An exposed β-strand edge poses a particular chemical problem: its backbone offers hydrogen bonds that water already satisfies, so a binder must match them while also suiting the greasy and charged side chains nearby. The site here, on a thioesterase domain-containing protein from Planctomycetota, is such an edge beside a partly hydrophobic helix. None of these binders has been made or tested, and every structure and outcome is computed.

Target: MYHYQTTIRLHQTDAAGVVFFSHLFVIAHDAYESFLESRLPLNAVLSDGKYIIPIVRAQADYLLPLALSEKICVELSLDQIGESSFSLNYIVKNSNMESAARLKTTHAIRLKKNQEKVPVPDSVKNALEALH

Starting minibinder: SDFYLEVDARLLYRDEDGNVYRVHLEFRVYYDGRVEMVEDARDEDGEPVRVNVPVDYDDLRVLFN

In silico complex, binder last:
Amino acid sequence: MYHYQTTIRLHQTDAAGVVFFSHLFVIAHDAYESFLESRLPLNAVLSDGKYIIPIVRAQADYLLPLALSEKICVELSLDQIGESSFSLNYIVKNSNMESAARLKTTHAIRLKKNQEKVPVPDSVKNALEALH
Amino acid sequence: SDFYLEVDARLLYRDEDGNVYRVHLEFRVYYDGRVEMVEDARDEDGEPVRVNVPVDYDDLRVLFN
């Protein structure tokens, strides 16, 4: 499991001072990116121009509101690795360590040049296995 | 050309009287920037509800990289 800590910023909140749900997907993506960069230089995968790794499905259950300036923790774990895709689970903990949201994202591996689905590269699989 | 991110979210909605309840949203974000609601928002019983959820779907473009 990977832990990503951040603080809720003003631009992530609505007029009532709580997080817009769409921004929570961006926060989850930041956690995923932080993890993957710690195991596999993301620029080495993307900067050689070979792959893109788009999210193709996202699910979220919002359980408790998250307020401006609240310190949160995103707990990232591996759901599964498919042939050309992988899925990640996210538990967002509030400042009291209560589960405020649960998310799941499904990522596809595609060639950058033609967007064709391709198998998950071994370097990516090895990185993702660190989430056990 | 019709590639998209499918989003399925259950969120807390506060109405104008301050009441908080859960709604279910399903929408698609296309690679070309279009956003399409799959169906009307639904309450916990699955019934359609009208909600004003101000969402800037352009912020979701980062998810395609």

The binder's first strand pairs with the target's backbone from Val56 to Tyr62, while its sheet and helix cover the target's Phe21 and Phe25. Replacements are always in the binder, and each mutant is built on and compared with the running best.

## Mutant 1: positions 5, 6 and 54

In p.Leu5Phe + p.Glu6Gln + p.Pro54Ala, the outgoing Leu5 rests on the target's Ile55, Val56 and Arg57. Glu6 pairs with the target strand and forms a salt bridge with its Arg57, while Pro54 grazes its Phe20.

The mutant is predicted to bind worse, and the starting design stays. No reliable pose emerges, though the lost charge or the bulkier ring could be responsible.

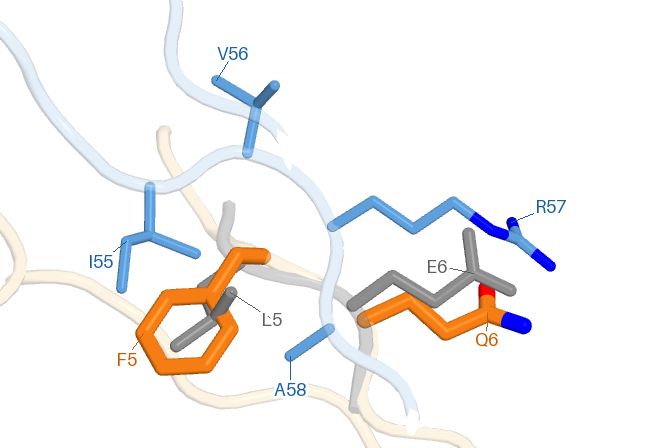
Binder p.Leu5Phe + p.Glu6Gln by target Ile55, Val56, Arg57 and Ala58, with old side chains gray, new ones orange and target residues blue. Each close-up shows one of several predicted models, with close polar atoms joined by dashes; the text goes by what most predictions agree on, which may be fewer bonds.

## Mutant 2: positions 8, 11 and 52

Before p.Asp8Glu + p.Leu11Phe + p.Asn52Lys, Asp8 makes backbone hydrogen bonds with the target's Ala58 and Ala60, Leu11 touches its Phe21 and Tyr62, and Asn52 has no lasting contact.

The set is expected to help and becomes the running best. Glu8 keeps the pairing and adds a hydrogen bond to the target's Gln59, Phe11 meets the same two rings, and binder Ala9 gains target Phe25. Lys52 makes no steady contact. Longer reach and aromatic packing may both contribute.

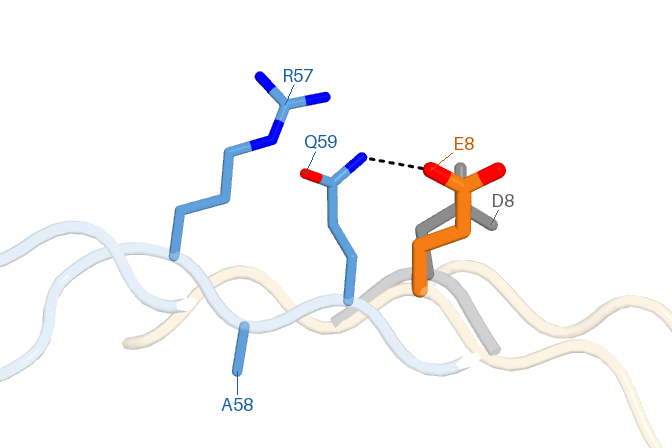
Binder p.Asp8Glu beside target Arg57, Ala58 and Gln59.

## Mutant 3: positions 6, 9, 11 and 59

With p.Glu6Trp + p.Ala9Arg + p.Phe11Lys + p.Asp59His, the strand-pairing Glu6 goes, as do Ala9 and Phe11, which cover the target's aromatic rings. So does Asp59, which hydrogen-bonds to the target's Ser22 and His23.

Predicted binding is far worse, so all four are dropped. The binder has no dependable placement, perhaps because two positive charges now face a hydrophobic patch.

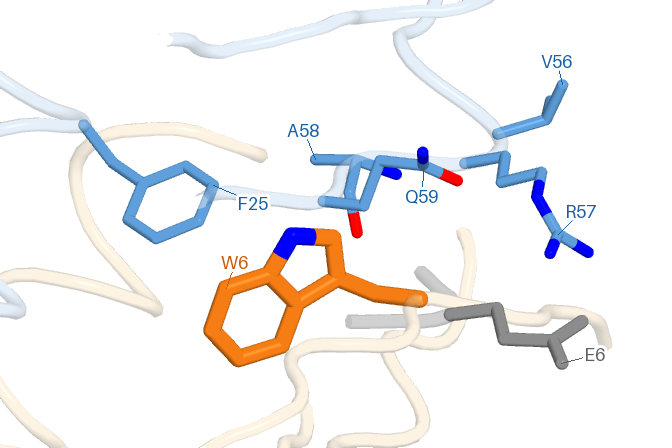
Binder p.Glu6Trp near target Phe25, Val56, Arg57 and Gln59.

## Mutant 4: positions 9, 11, 27 and 59

In p.Ala9Phe + p.Phe11Asp + p.Phe27Tyr + p.Asp59Lys, the first three outgoing residues all touch the target's Phe21, while Asp59 bonds to its Ser22 and His23.

This combination is expected to hurt badly and is discarded. Without a trustworthy pose, crowding at position 9, a buried charge at 11 and charge reversal at 59 all remain possible causes.

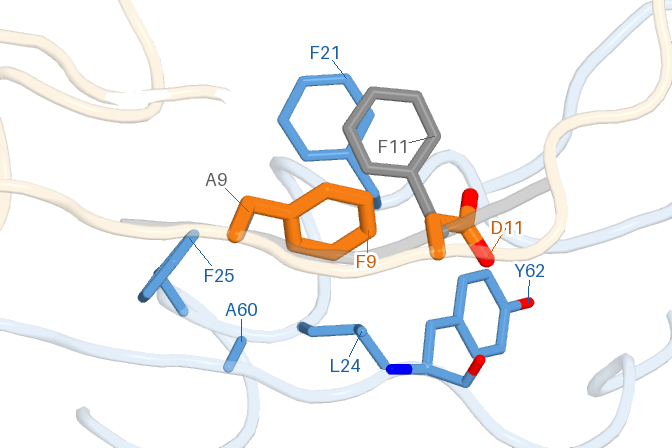
Binder p.Ala9Phe + p.Phe11Asp among target Phe21, Phe25 and Tyr62.

## Mutant 5: position 11

On its own, p.Phe11Leu restores the starting residue where the ring lies against the target's Phe21 and Tyr62.

The reversal is predicted to bind worse, so Phe11 stays. Leu11 keeps Phe21 but loses Tyr62, and binder Ala9 loses target Phe25, despite added contacts from binder Arg10 and Asp59. A broad ring probably bridges the two aromatics better.

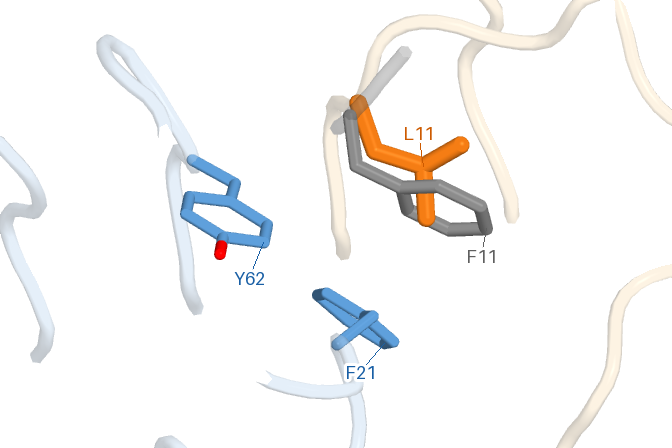
Binder p.Phe11Leu with target Phe21 and Tyr62.

## Mutant 6: positions 3, 25, 45 and 61

Ahead of p.Phe3Arg + p.Leu25Met + p.Asp45Asn + p.Arg61Phe, Phe3 leans on the target's Arg110 and Gln115, and Leu25 on its Phe21. Asp45 and Arg61 have no steady partners on the target.

The mutant is predicted to bind better, and all four carry forward. Arg3 hydrogen-bonds to Gln115, although it brings like charge near Arg110. Met25 retains Phe21, binder Pro54 gains target Phe20, and Asn45 and Phe61 remain unengaged. The new bond may contribute, but no replacement is isolated.

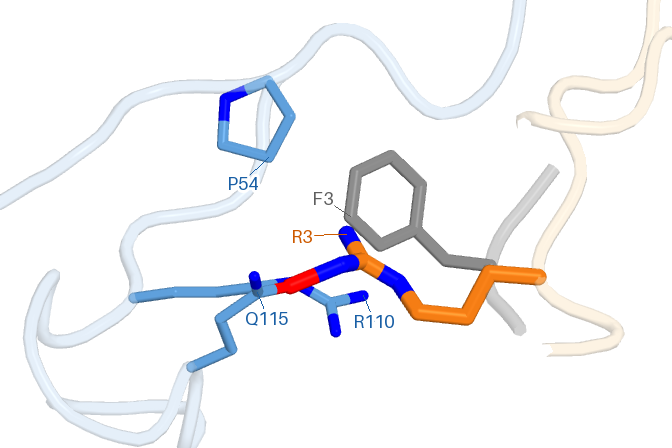
Binder p.Phe3Arg near target Pro54, Arg110 and Gln115.

## Mutant 7: position 40

The replacement p.Asp40Leu removes an acid from the binder's third strand that has no persistent target contact.

It is expected to hurt greatly and is not kept. The pose becomes uncertain, which interface contacts cannot explain. Asp40 may support the binder's own fold.

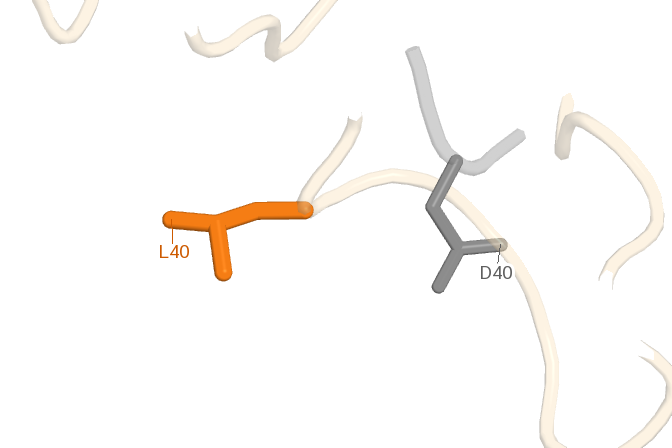
Binder p.Asp40Leu laid onto the earlier design's pose, with no target residue close enough to draw.

## Mutant 8: position 62

In the binder's helix, p.Val62Ser replaces a side chain that sits against the target's Val26 and His29.

Predicted binding improves, making this the running best. Ser62 only brushes those residues, and binder Val53 and Pro54 lose target Phe20. However, binder Asp59 gains target Val26 and a hydrogen bond to the His23 backbone, and binder Glu6 settles against target Arg57. The smaller side chain may let the helix seat more favorably.

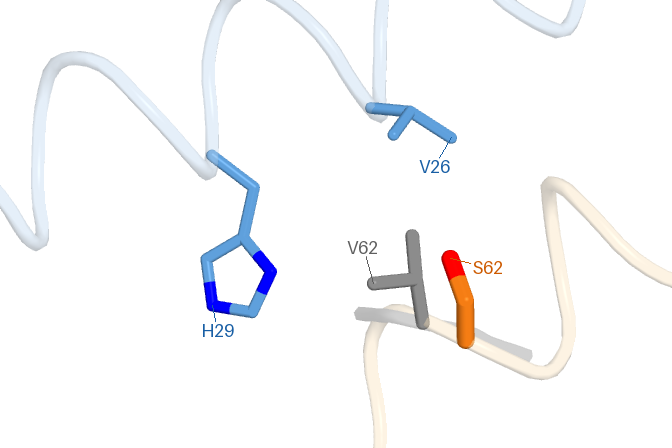
Binder p.Val62Ser beside target Val26 and His29.

## Mutant 9: position 42

With p.Arg42Leu, the third strand loses a charged residue that has no regular contact with the target.

It is expected to make little difference, and Arg42 stays. Leu42 finds no partner either, consistent with a position outside the interface.

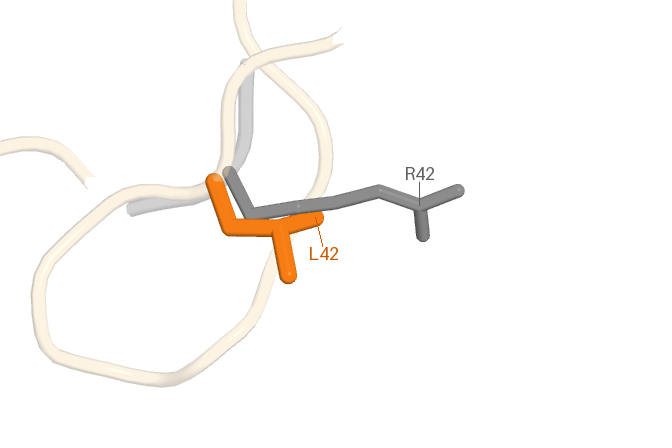
Binder p.Arg42Leu, with no target residue within drawing range.

## Mutant 10: position 48

The replacement p.Pro48Glu changes a loop proline with no stable target contact.

The mutant is predicted to bind far worse, so proline remains. Glu48 stays unengaged, but contacts shift elsewhere: binder Glu26 gains a salt bridge to target Arg57, and binder Asp56 and Leu60 gain target Ser22. Meanwhile, Glu8 loses target Gln59 and Ala9 loses target Phe25. Proline's rigidity may help hold the binder in shape.

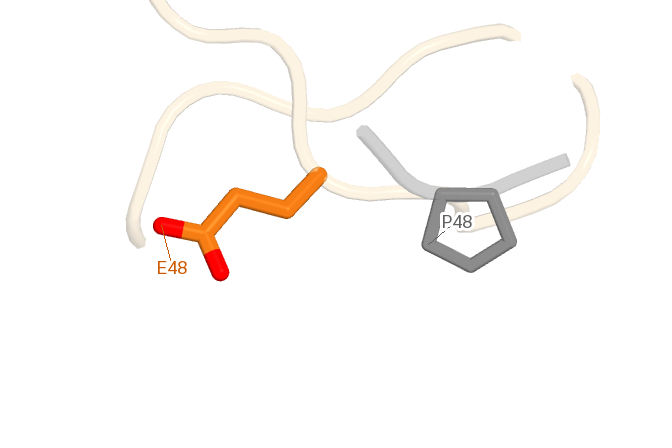
Binder p.Pro48Glu, with the old binder laid onto the new pose and no target residue near enough to draw.

## Mutant 11: positions 3, 11, 53 and 62

Before p.Arg3His + p.Phe11Met + p.Val53Ile + p.Ser62Thr, Arg3 meets the target's Arg110 and Gln115, and Phe11 its Phe21 and Tyr62. Val53 skims its Phe21, and Ser62 its Val26 and His29.

Together they are expected to hurt, and none is kept. His3 has no steady contact, Met11 keeps both rings, Ile53 reaches Phe21 and Thr62 grazes Val26. Binder Ala9 again loses target Phe25, which may outweigh new loop contacts with the target's Asp14 and Phe20.

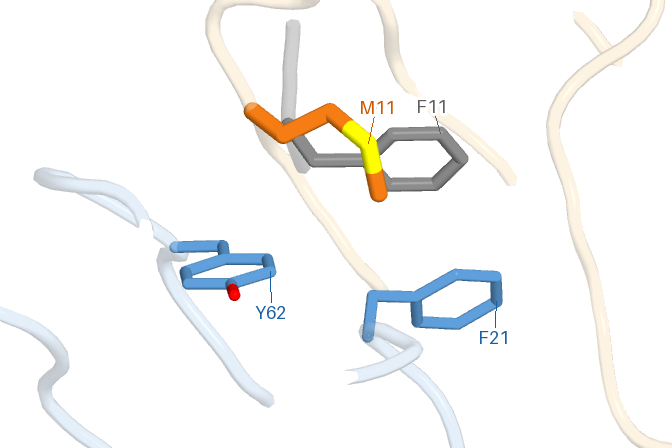
Binder p.Phe11Met with target Phe21 and Tyr62.

## Mutant 12: positions 3, 5, 10 and 54

In p.Arg3Tyr + p.Leu5Val + p.Arg10Lys + p.Pro54Val, the outgoing Arg3 bonds to the target's Gln115, and Leu5 covers its residues 55 to 57. Arg10 pairs with the target strand and forms a salt bridge with its Asp61, while Pro54 brushes its Phe21.

Binding is predicted to be worse, leaving the running best unchanged. Tyr3 touches target Arg110 and Gln115 without the hydrogen bond, Val5 keeps its neighbors, and Lys10 keeps the pairing but not the salt bridge. Those polar losses are plausible causes.

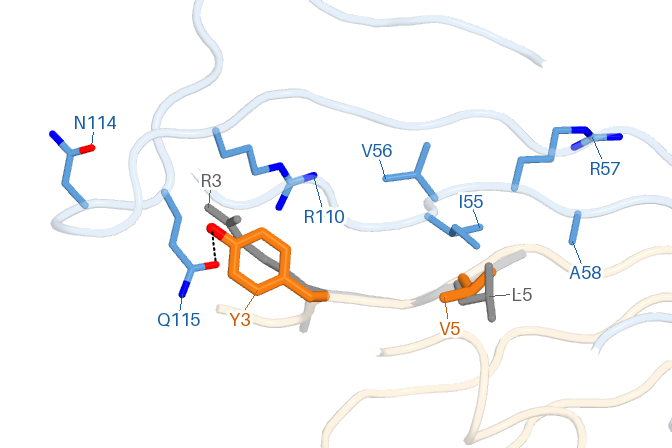
Binder p.Arg3Tyr + p.Leu5Val near target Ile55, Val56, Arg57, Arg110 and Gln115.

## Mutant 13: positions 4, 6, 26 and 56

With p.Tyr4Pro + p.Glu6Leu + p.Glu26Val + p.Asp56Asn, Glu6 and its salt bridge to the target's Arg57 go. Tyr4 and Asp56 lightly touch the target's Val56 and Ser22, respectively, and Glu26 has no lasting partner.

The expected harm is large, and the set is dropped. No convincing pose remains. Proline lacks a backbone NH and could distort the pairing strand, and three acids disappear at once.

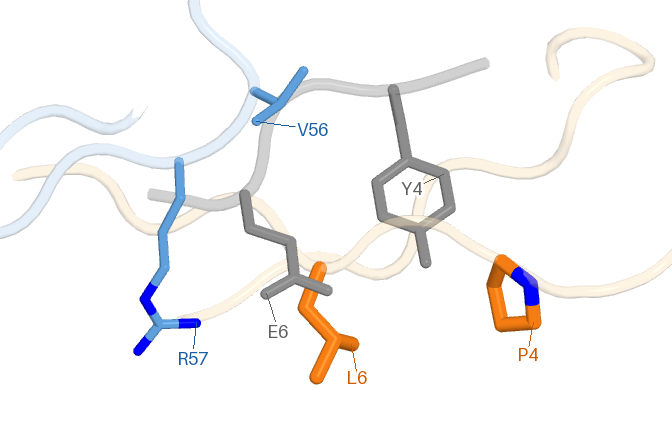
Binder p.Tyr4Pro + p.Glu6Leu laid onto the earlier design's pose, by target Val56 and Arg57.

## Mutant 14: positions 6, 8, 56 and 59

In p.Glu6Arg + p.Glu8Lys + p.Asp56Pro + p.Asp59Asn, four acids go. Glu6 and Glu8 contact the target's Arg57 and Gln59, respectively, Asp56 grazes its Ser22, and Asp59 bonds to its Ser22 and His23.

The mutant is predicted to bind much worse and is set aside. Its placement is unresolved, though repulsion from Arg57 is a reasonable suspect.

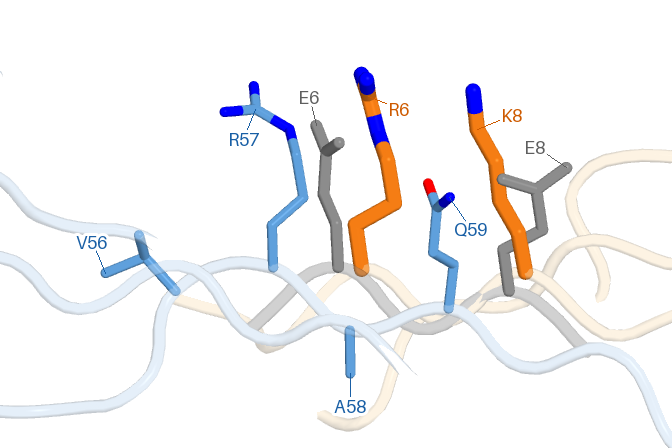
Binder p.Glu6Arg + p.Glu8Lys along target Val56, Arg57, Ala58 and Gln59.

## Mutant 15: position 3

Here p.Arg3His comes alone, replacing the residue that lies against the target's Arg110 and bonds to its Gln115.

Predicted binding is about the same, so Arg3 stays. His3 keeps the Gln115 bond and sheds both the Arg110 contact and its repulsion, which may cancel out. This replacement alone therefore seems unlikely to explain mutant 11.

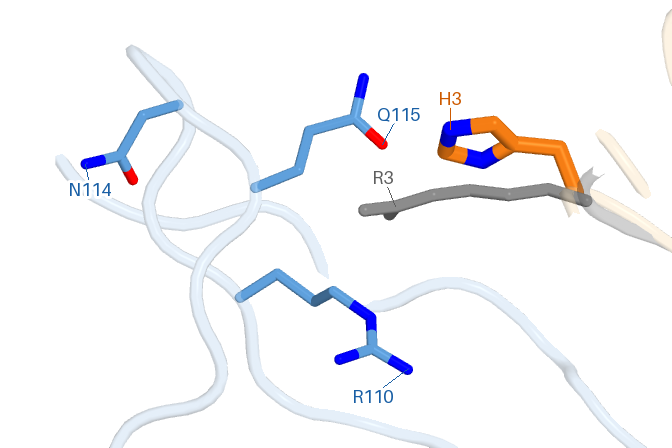
Binder p.Arg3His near target Arg110, Asn114 and Gln115.

## Mutant 16: positions 7, 10 and 59

Before p.Val7Thr + p.Arg10Val + p.Asp59Glu, Val7 rests on the target's Phe25, Arg10 forms the salt bridge with its Asp61, and Asp59 fits against its Ser22, His23 and Val26.

The trio is expected to hurt severely and is not kept. No firm pose is found. A hydroxyl against Phe25, a missing salt bridge and an overlong acid could each contribute.

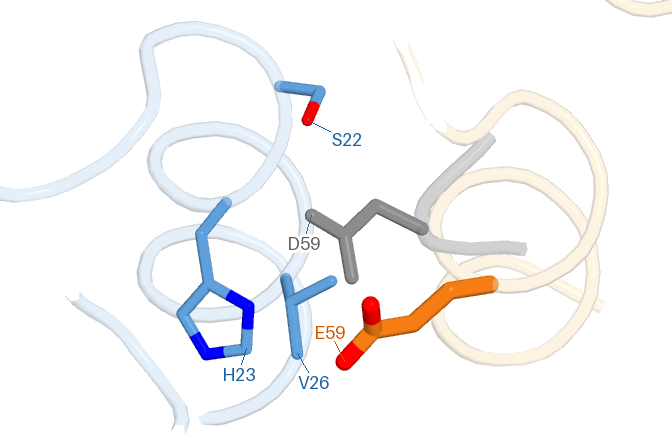
Binder p.Asp59Glu laid onto the earlier design's pose, beside target Ser22, His23 and Val26.

## What the predictions favor

The overall best is mutant 8, which carries p.Phe3Arg + p.Asp8Glu + p.Leu11Phe + p.Leu25Met + p.Asp45Asn + p.Asn52Lys + p.Arg61Phe + p.Val62Ser. Its interface is modelled with confidence, and it is predicted to bind far better than the start.

Final minibinder: SDRYLEVEARFLYRDEDGNVYRVHMEFRVYYDGRVEMVEDARDENGEPVRVKVPVDYDDLFSLFN

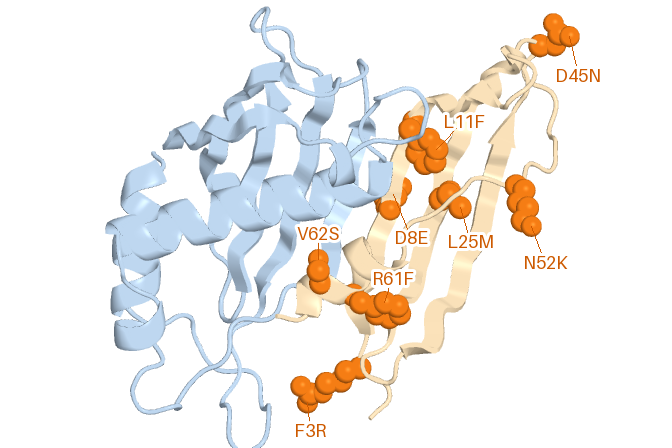
The whole final complex, with the target pale blue, the binder pale orange and side chains that differ from the start as orange spheres.

The predictions favor a strand that pairs with the target through binder positions 6, 8 and 10, with glutamate facing the target's Arg57, glutamate reaching its Gln59 and arginine facing its Asp61. Binder Leu5, Val7, Ala9, Met25, Phe27, Val55, Leu60 and Leu63 supply nonpolar cover, mostly for the target's Phe21 and Phe25. At position 11, phenylalanine is preferred over leucine.

In the binder's helix, they favor a small serine at 62 and aspartate at 59 for the target's Ser22 and His23. Every mutant that replaces Glu6 or Asp59 loses a reliable pose, though always alongside other changes. Position 3 accepts arginine or histidine as a partner for the target's Gln115.

The predictions argue against charges facing the aromatic patch and positive residues opposite Arg57, although that evidence also comes from combined replacements. They also favor keeping binder Asp40 and Pro48: neither touches the target steadily, yet the single replacement tried at each is expected to hurt badly.